# Mutating a nanobody against an ACT domain-containing protein

The target is an ACT domain-containing protein from Thermodesulfobacteriota.

Target sequence: MLIKISQCCKPVPGDEVIGFITTGVGISVHKATCPSLLATDPIRWVEVNWSGDIQGRHRTELFLRAEDRKNLLADISSLISSDDADVVEFSSRTTAENIAEFRVVLEITDRDHLQKLLVHLQQMPDMIEVRRR

Starting nanobody, numbered sequentially along the chain: QVQLVESGGGLVQAGGSLRLSCAASGFTISTYYVYWYRQAPGKEREWVAAIDSDGSDIRYADSVKGRFTISRDNAKNTVYLQMNSLKPEDTAVYYCNVLDLLFRRRPNLYWGQGTQVTVSA

Predicted structure:
Amino acid sequence: MLIKISQCCKPVPGDEVIGFITTGVGISVHKATCPSLLATDPIRWVEVNWSGDIQGRHRTELFLRAEDRKNLLADISSLISSDDADVVEFSSRTTAENIAEFRVVLEITDRDHLQKLLVHLQQMPDMIEVRRR
Amino acid sequence: QVQLVESGGGLVQAGGSLRLSCAASGFTISTYYVYWYRQAPGKEREWVAAIDSDGSDIRYADSVKGRFTISRDNAKNTVYLQMNSLKPEDTAVYYCNVLDLLFRRRPNLYWGQGTQVTVSA
């Protein structure tokens, strides 16, 4: 319980990060541009590294907009799986003008893994917007 | 030898604009994260804006969103804070800082003299 990834900016390995010493016994890890961190007293900031043992998977949330069509969901799901990312949550709606919107929570390993996935999703012919939330 | 110099402050009427400058000397600012903070009389220092080294991640405090714009001009070794629609509560000494992430124990921010901004009603 000494080091905790903050929920406000949800850094992933590869992001520039700063630790914040909480009043308790822990360190909260934030992105170096996190507004919540930057509102605190810098005297309580500490260097934190993702350490040499940055293993495992991290959750991130994506927002997708695409022209709706038959099999769109299946094609998105296949692409995500083929890029070795796991879907944790998935919700969708169709808006006016036949646009599908998706909220996708993924497990990924690091920023480079995420960036590769973002590029591949953006390259889908029907994809309008891919962004990290 | 290594300095950040804030300038561009002054007295302005409410609703007016000012542009603050943060000029680096003795080092190249383009590889650093740059922050603006302010401190009004009798109040604690308050974060205002942040820009990462290449300008791809920019953040603002809620109190200034939509009114202030941080930018960088790496050719001039300078970071700017454009302040529009100024209000009396923006009155403060404004400081720019760089974050040095090379420290093993503690990141540091170093406070200089700042530049005074006074907004009259």

All structures and binding effects described here are computed predictions, not measurements.

## 1. Ser53Pro

True or false: Ser53Pro is predicted to bind less tightly than the starting design. False; it binds more tightly in the model and becomes the reference, the best design so far.

Neither side chain at this CDR2 position steadily touches the target, but the pose shifts. Binder Leu99 gains target Glu16 and binder Leu102 gains target Pro42 and Trp45, while binder Pro107 leaves target Trp45 and Val46. Proline may act indirectly by stiffening the loop.

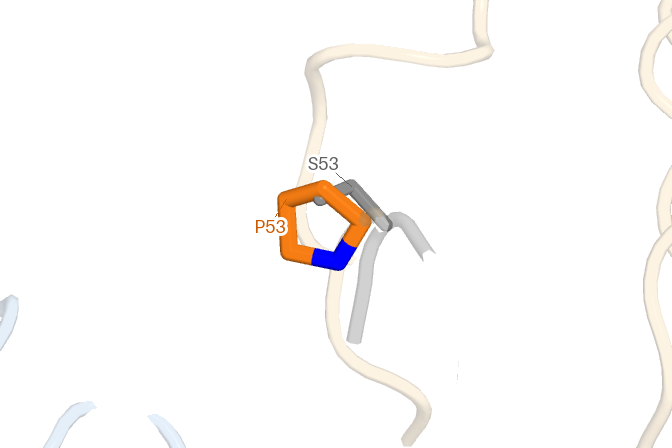
Ser53Pro, with the old side chain gray and the new one orange; target residues, blue in these close-ups, are too distant to appear here. Only one of the repeated predictions is pictured each time, with dashes for its possible hydrogen bonds; the text counts only contacts that most of the models share.

## 2. Tyr33Asp

Is Tyr33Asp deleterious to predicted binding? Yes, severely.

In CDR1, Tyr33 rests against target Glu16, Ala32 and Thr33. With aspartate, the model cannot place the binder reliably. Losing the ring and bringing a negative charge near target Glu16 could both contribute.

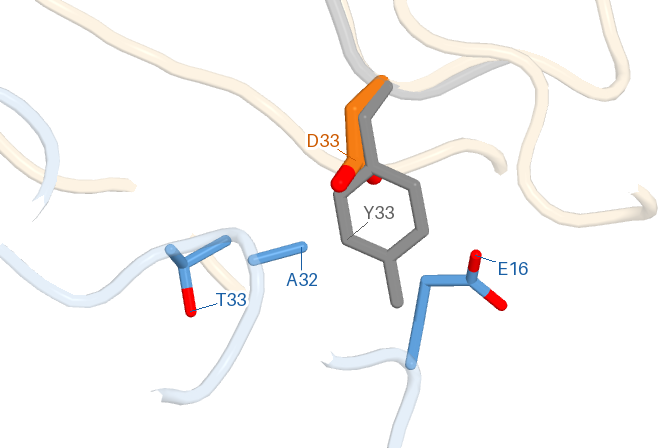
Tyr33Asp overlaid on the earlier pose, with target Glu16, Ala32 and Thr33.

## 3. Arg105Gly

Is Arg105Gly a predicted upgrade over the reference? No, it is a sideways move and is not kept.

This CDR3 arginine has no stable contact, and glycine only grazes target Glu47. Changes elsewhere may cancel out: binder Tyr37 gains a hydrogen bond to the target Leu38 backbone and binder Pro107 gains packing, while binder Leu99 and Leu102 lose some.

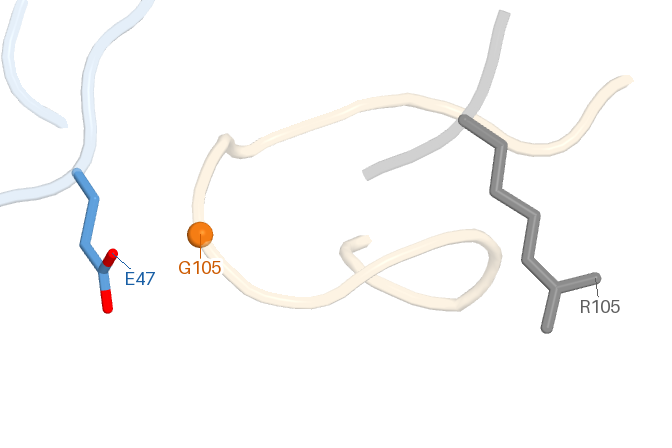
Arg105Gly near target Glu47, with the old binder overlaid on the new pose.

## 4. Tyr33Trp

Is Tyr33Trp predicted to bind less well than the reference? Yes, far less well.

Tyrosine's packing on target Glu16, Ala32 and Thr33 gives way to no dependable pose. An aromatic ring alone seems insufficient. Together with the aspartate result, this suggests a site that suits tyrosine's particular size and shape.

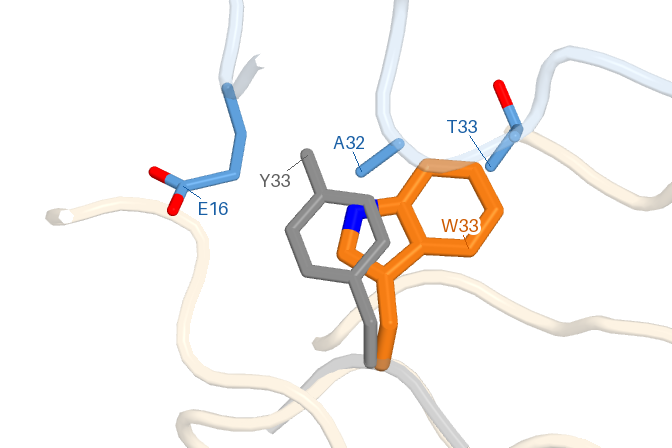
Tyr33Trp overlaid on the earlier pose, with target Glu16, Ala32 and Thr33.

## 5. Leu99Val

True or false: Leu99Val is expected to bind less tightly than the reference. True, by a wide margin.

Leu99 in CDR3 lies against target Glu16, Ile18 and Trp45, and the valine candidate has no reliable placement. Valine is also hydrophobic, but it is shorter and branches next to the backbone, so it probably cannot reach across this patch.

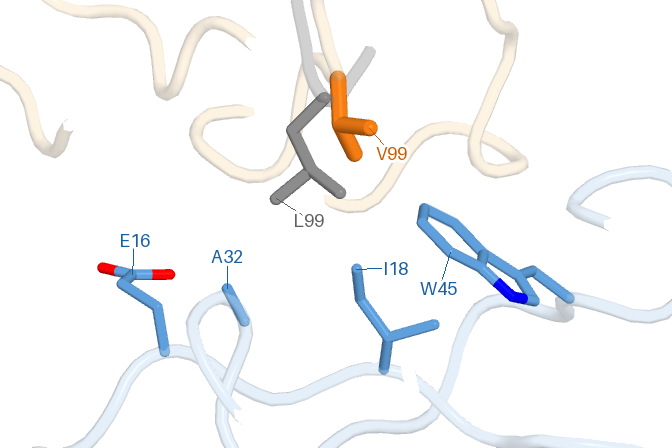
Leu99Val with target Glu16, Ile18, Ala32 and Trp45.

## 6. Tyr35Phe

Does Tyr35Phe harm predicted binding? Yes, it is deleterious.

Tyr35 in CDR1 packs against target Leu38 and hydrogen-bonds to the target Ala32 backbone. Phenylalanine keeps the packing but lacks the hydroxyl for that bond, and binder Leu102 also loses target Pro42. The ring may be a poor fit without its polar anchor.

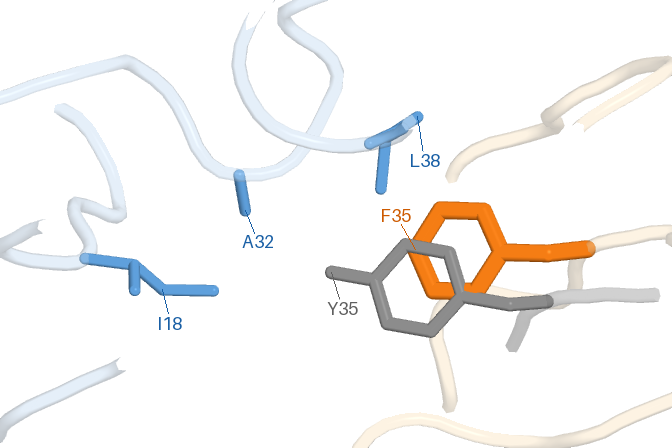
Tyr35Phe with target Ile18, Ala32 and Leu38.

## 7. Asp57Ile

Is Asp57Ile an upgrade in computed binding? No, it is a downgrade.

Asp57 in CDR2 forms a salt bridge with target Lys31, and both hydrogen-bonds to and packs against target Thr33. Isoleucine retains only the packing. Binder Arg59 is no longer close to the like-charged target Lys31, but that relief apparently does not make up for the lost polar bonds.

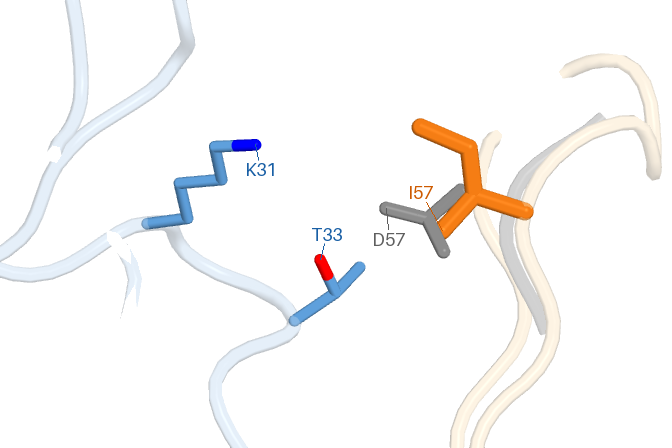
Asp57Ile with target Lys31 and Thr33.

## 8. Asp57Leu

Does the Asp57Leu candidate bind less well than the reference in the model? Yes, much less well.

No trustworthy pose emerges. Leucine resembles aspartate in outline but cannot supply its bonds to target Lys31 and Thr33, which suggests that chemistry matters more than shape here. The contacts do not explain why it fares worse than isoleucine.

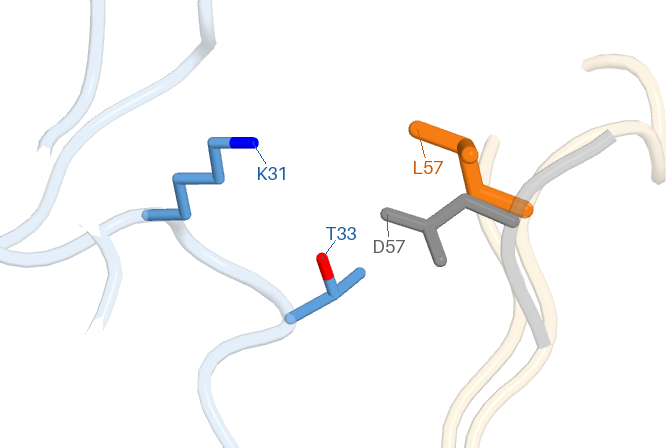
Asp57Leu with target Lys31 and Thr33.

## 9. Tyr35Asn

True or false: Tyr35Asn is predicted to bind less tightly than the reference. False; predicted binding tightens, and this candidate becomes the reference.

Like phenylalanine, asparagine keeps target Leu38 and loses the bond to target Ala32, so that bond is dispensable. The pose shifts: binder Tyr37 hydrogen-bonds to the target Leu38 backbone, binder Leu101 meets target Glu16, and binder Pro107 meets target Ile18. Binder Leu99 and Leu102 give up some packing. A small polar side chain may permit a seating that a ring hinders.

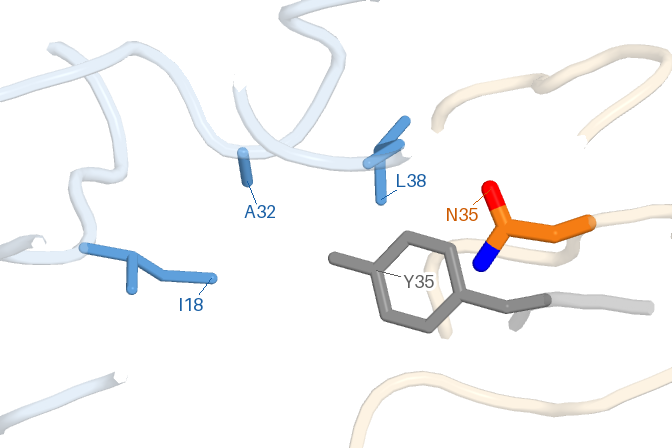
Tyr35Asn with target Ile18, Ala32 and Leu38.

## 10. Asn35Tyr/Leu99Val/Phe103Gly/Leu109Met

Is Asn35Tyr/Leu99Val/Phe103Gly/Leu109Met deleterious to modelled binding? Yes, strongly.

In the reference, Asn35 touches target Leu38, Leu99 touches target Ile18 and Trp45, and Leu109 touches target Pro42 and Trp45. Phe103 has no steady partner. The candidate yields no credible pose. Leu99Val is a suspect, given its earlier effect alone, but these mutations cannot be separated here.

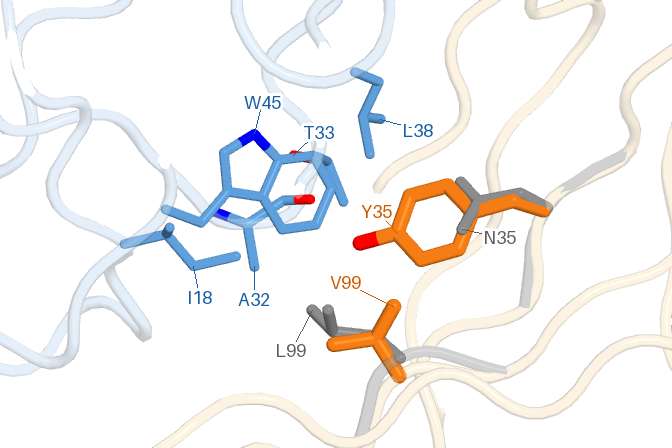
Asn35Tyr and Leu99Val overlaid on the earlier pose, with target Ile18, Ala32, Leu38 and Trp45.

## 11. Asp100Glu/Leu102Lys/Phe103Gly/Arg105Gly

Is Asp100Glu/Leu102Lys/Phe103Gly/Arg105Gly a predicted upgrade over the reference? Yes, and all four mutations are carried forward.

Of these CDR3 residues, only Arg105 even brushes the target, at Glu47, and none of the replacements makes a lasting contact. The contacts therefore do not explain the gain. Shedding exposed hydrophobic groups or loosening the loop might help, but no single mutation can take the credit.

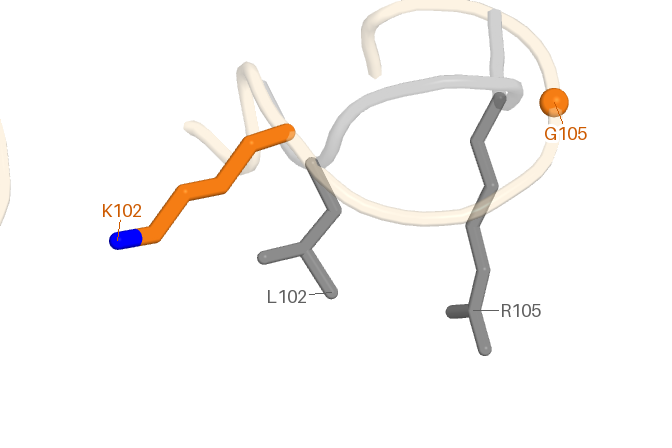
Arg105Gly and Leu102Lys, with no target residue near enough to draw.

## 12. Ile58Thr

Is Ile58Thr expected to bind less well than the reference? No, about as well, and the reference stays.

Neither residue at this CDR2 position engages the target steadily. Although it sits between the binder's contacting Asp57 and Arg59, it seems to tolerate a smaller, more polar side chain.

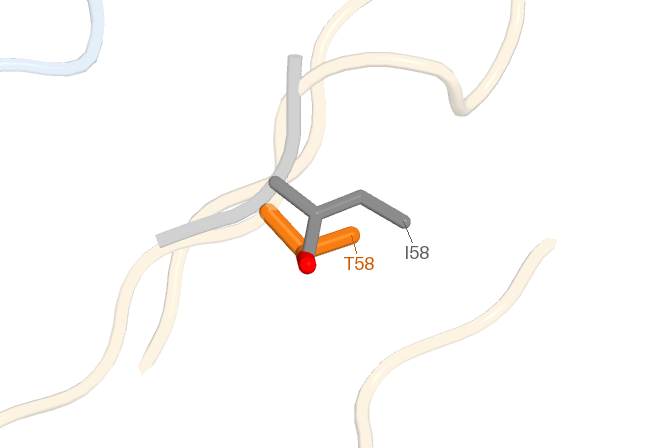
Ile58Thr, with no target residue close enough to show.

## 13. Asp57Ser/Leu99Thr/Arg106Lys/Pro107Tyr

True or false: Asp57Ser/Leu99Thr/Arg106Lys/Pro107Tyr is computed to bind less tightly than the reference. True, and the drop is large.

All four original residues contact the target. Asp57 holds target Lys31 and Thr33, and Leu99 covers target Ile18, Ala32 and Trp45. In CDR3, Arg106 hydrogen-bonds to the backbone of target Pro42 and Ile43, while Pro107 lies against target Ile18, Trp45, Val46 and Glu47. With all four replaced, no convincing pose remains, and the blame cannot be apportioned.

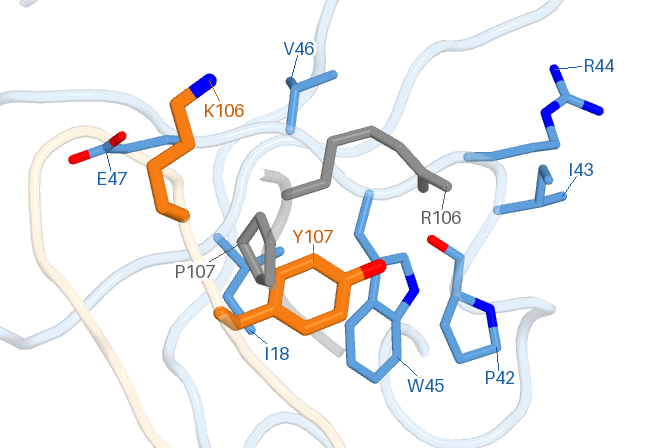
Pro107Tyr and Arg106Lys overlaid on the earlier pose, with target Ile18 and the stretch from Pro42 to Glu47.

## 14. Asp57Phe

Is Asp57Phe deleterious to predicted binding? Yes, very much so.

Phenylalanine still leans on target Thr33, but the hydrogen bond to it and the salt bridge to target Lys31 disappear. Binder Arg59 loses target Thr33, and binder Arg106 loses its bond to the target Ile43 backbone. A new hydrogen bond from binder Tyr33 to target Glu16 evidently cannot compensate.

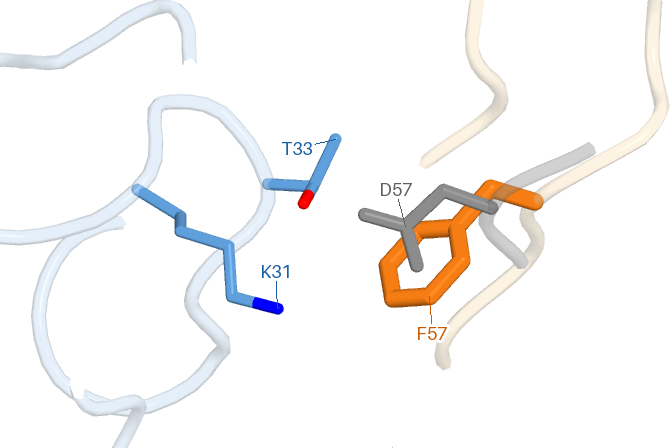
Asp57Phe with target Lys31 and Thr33.

## 15. Lys102Thr

Is Lys102Thr an upgrade in modelled binding? No, it is a sideways move, so lysine stays.

Lys102 has no steady contact, whereas threonine hydrogen-bonds to target Glu47 through both side chain and backbone. The backbones of binder Arg104 and Gly105 join in, and binder Tyr33 bonds to target Glu16, while binder Pro107 loses target Ile18. The extra hydrogen bonds may do little more than replace bonds to water.

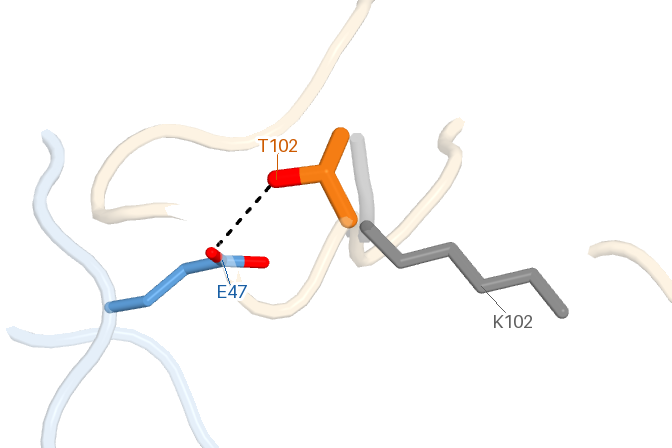
Lys102Thr with target Glu47.

## 16. Asp57Ser

Is Asp57Ser predicted to bind less well than the reference? Yes, far less well.

Serine only skims target Thr33, keeping neither aspartate's hydrogen bond nor its salt bridge to target Lys31. Since small polar and larger hydrophobic replacements all lose ground, the site probably needs the carboxylate's charge and reach.

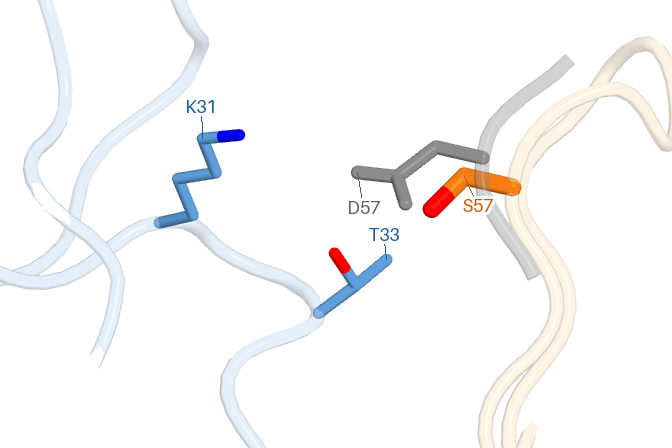
Asp57Ser with target Lys31 and Thr33.

## 17. Tyr32Lys

True or false: Tyr32Lys is expected to bind less tightly than the reference. False; it is predicted to bind more tightly and becomes the reference.

Neither residue at this CDR1 position steadily contacts the target. Its neighbor, binder Tyr33, gains a hydrogen bond to target Glu16, while binder Pro107 loses target Ile18 and Val46. That bond also appears in candidates that do not improve, so the contacts leave the gain largely unexplained.

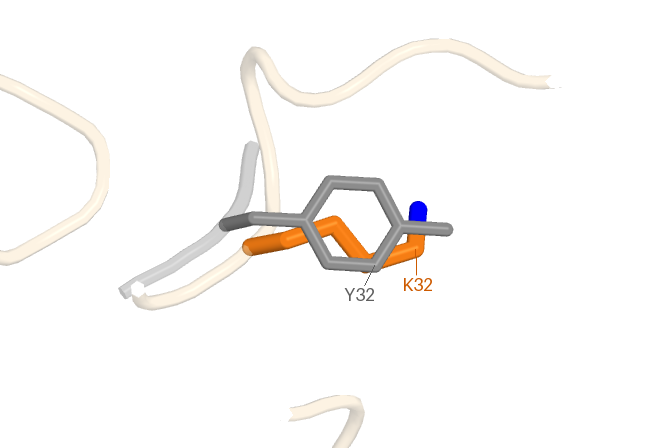
Tyr32Lys, with no target residue within drawing distance.

## What this target wants from a binder

The best design carries Tyr32Lys/Tyr35Asn/Ser53Pro/Asp100Glu/Leu102Lys/Phe103Gly/Arg105Gly. Its predicted binding is far better than that of the starting design, and its modelled interface is moderately confident.

Final sequence: QVQLVESGGGLVQAGGSLRLSCAASGFTISTKYVNWYRQAPGKEREWVAAIDPDGSDIRYADSVKGRFTISRDNAKNTVYLQMNSLKPEDTAVYYCNVLELKGRGRPNLYWGQGTQVTVSA

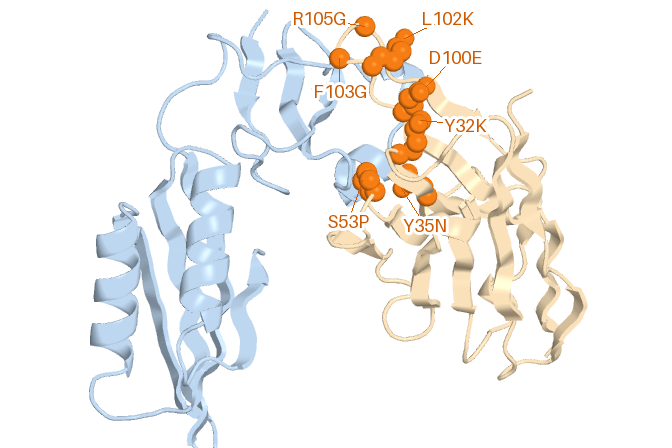
The final complex, with the target pale blue, the binder pale orange and side chains that differ from the start as orange spheres.

The predictions favor keeping three binder anchors. Asp57 supplies a carboxylate for target Lys31 and Thr33. Tyr33 lays its ring against target Glu16, Ala32 and Thr33, and Leu99 offers hydrophobic reach toward target Ile18 and Trp45. At binder position 35, beside target Leu38, they prefer small, polar asparagine to either ring tried.

Other contacts support the final model but are not tested individually. Framework Tyr37 and Trp47 meet the target's helical Leu38, with Trp47 also on target Pro35. Binder Arg106 bonds to the target Ile43 backbone, and binder Pro107 and Leu109 cover target Trp45. The backbone of binder Lys102, Gly103 and Gly105 hydrogen-bonds to target Glu47.

The predictions argue against removing the charge at binder position 57, shortening Leu99, replacing Tyr33 with aspartate or tryptophan, or deleting only the hydroxyl of Tyr35. They favor exploring around the anchors instead, as at binder positions 32 and 53 and the non-contacting side chains of CDR3, without assuming that more hydrogen bonds make a better design.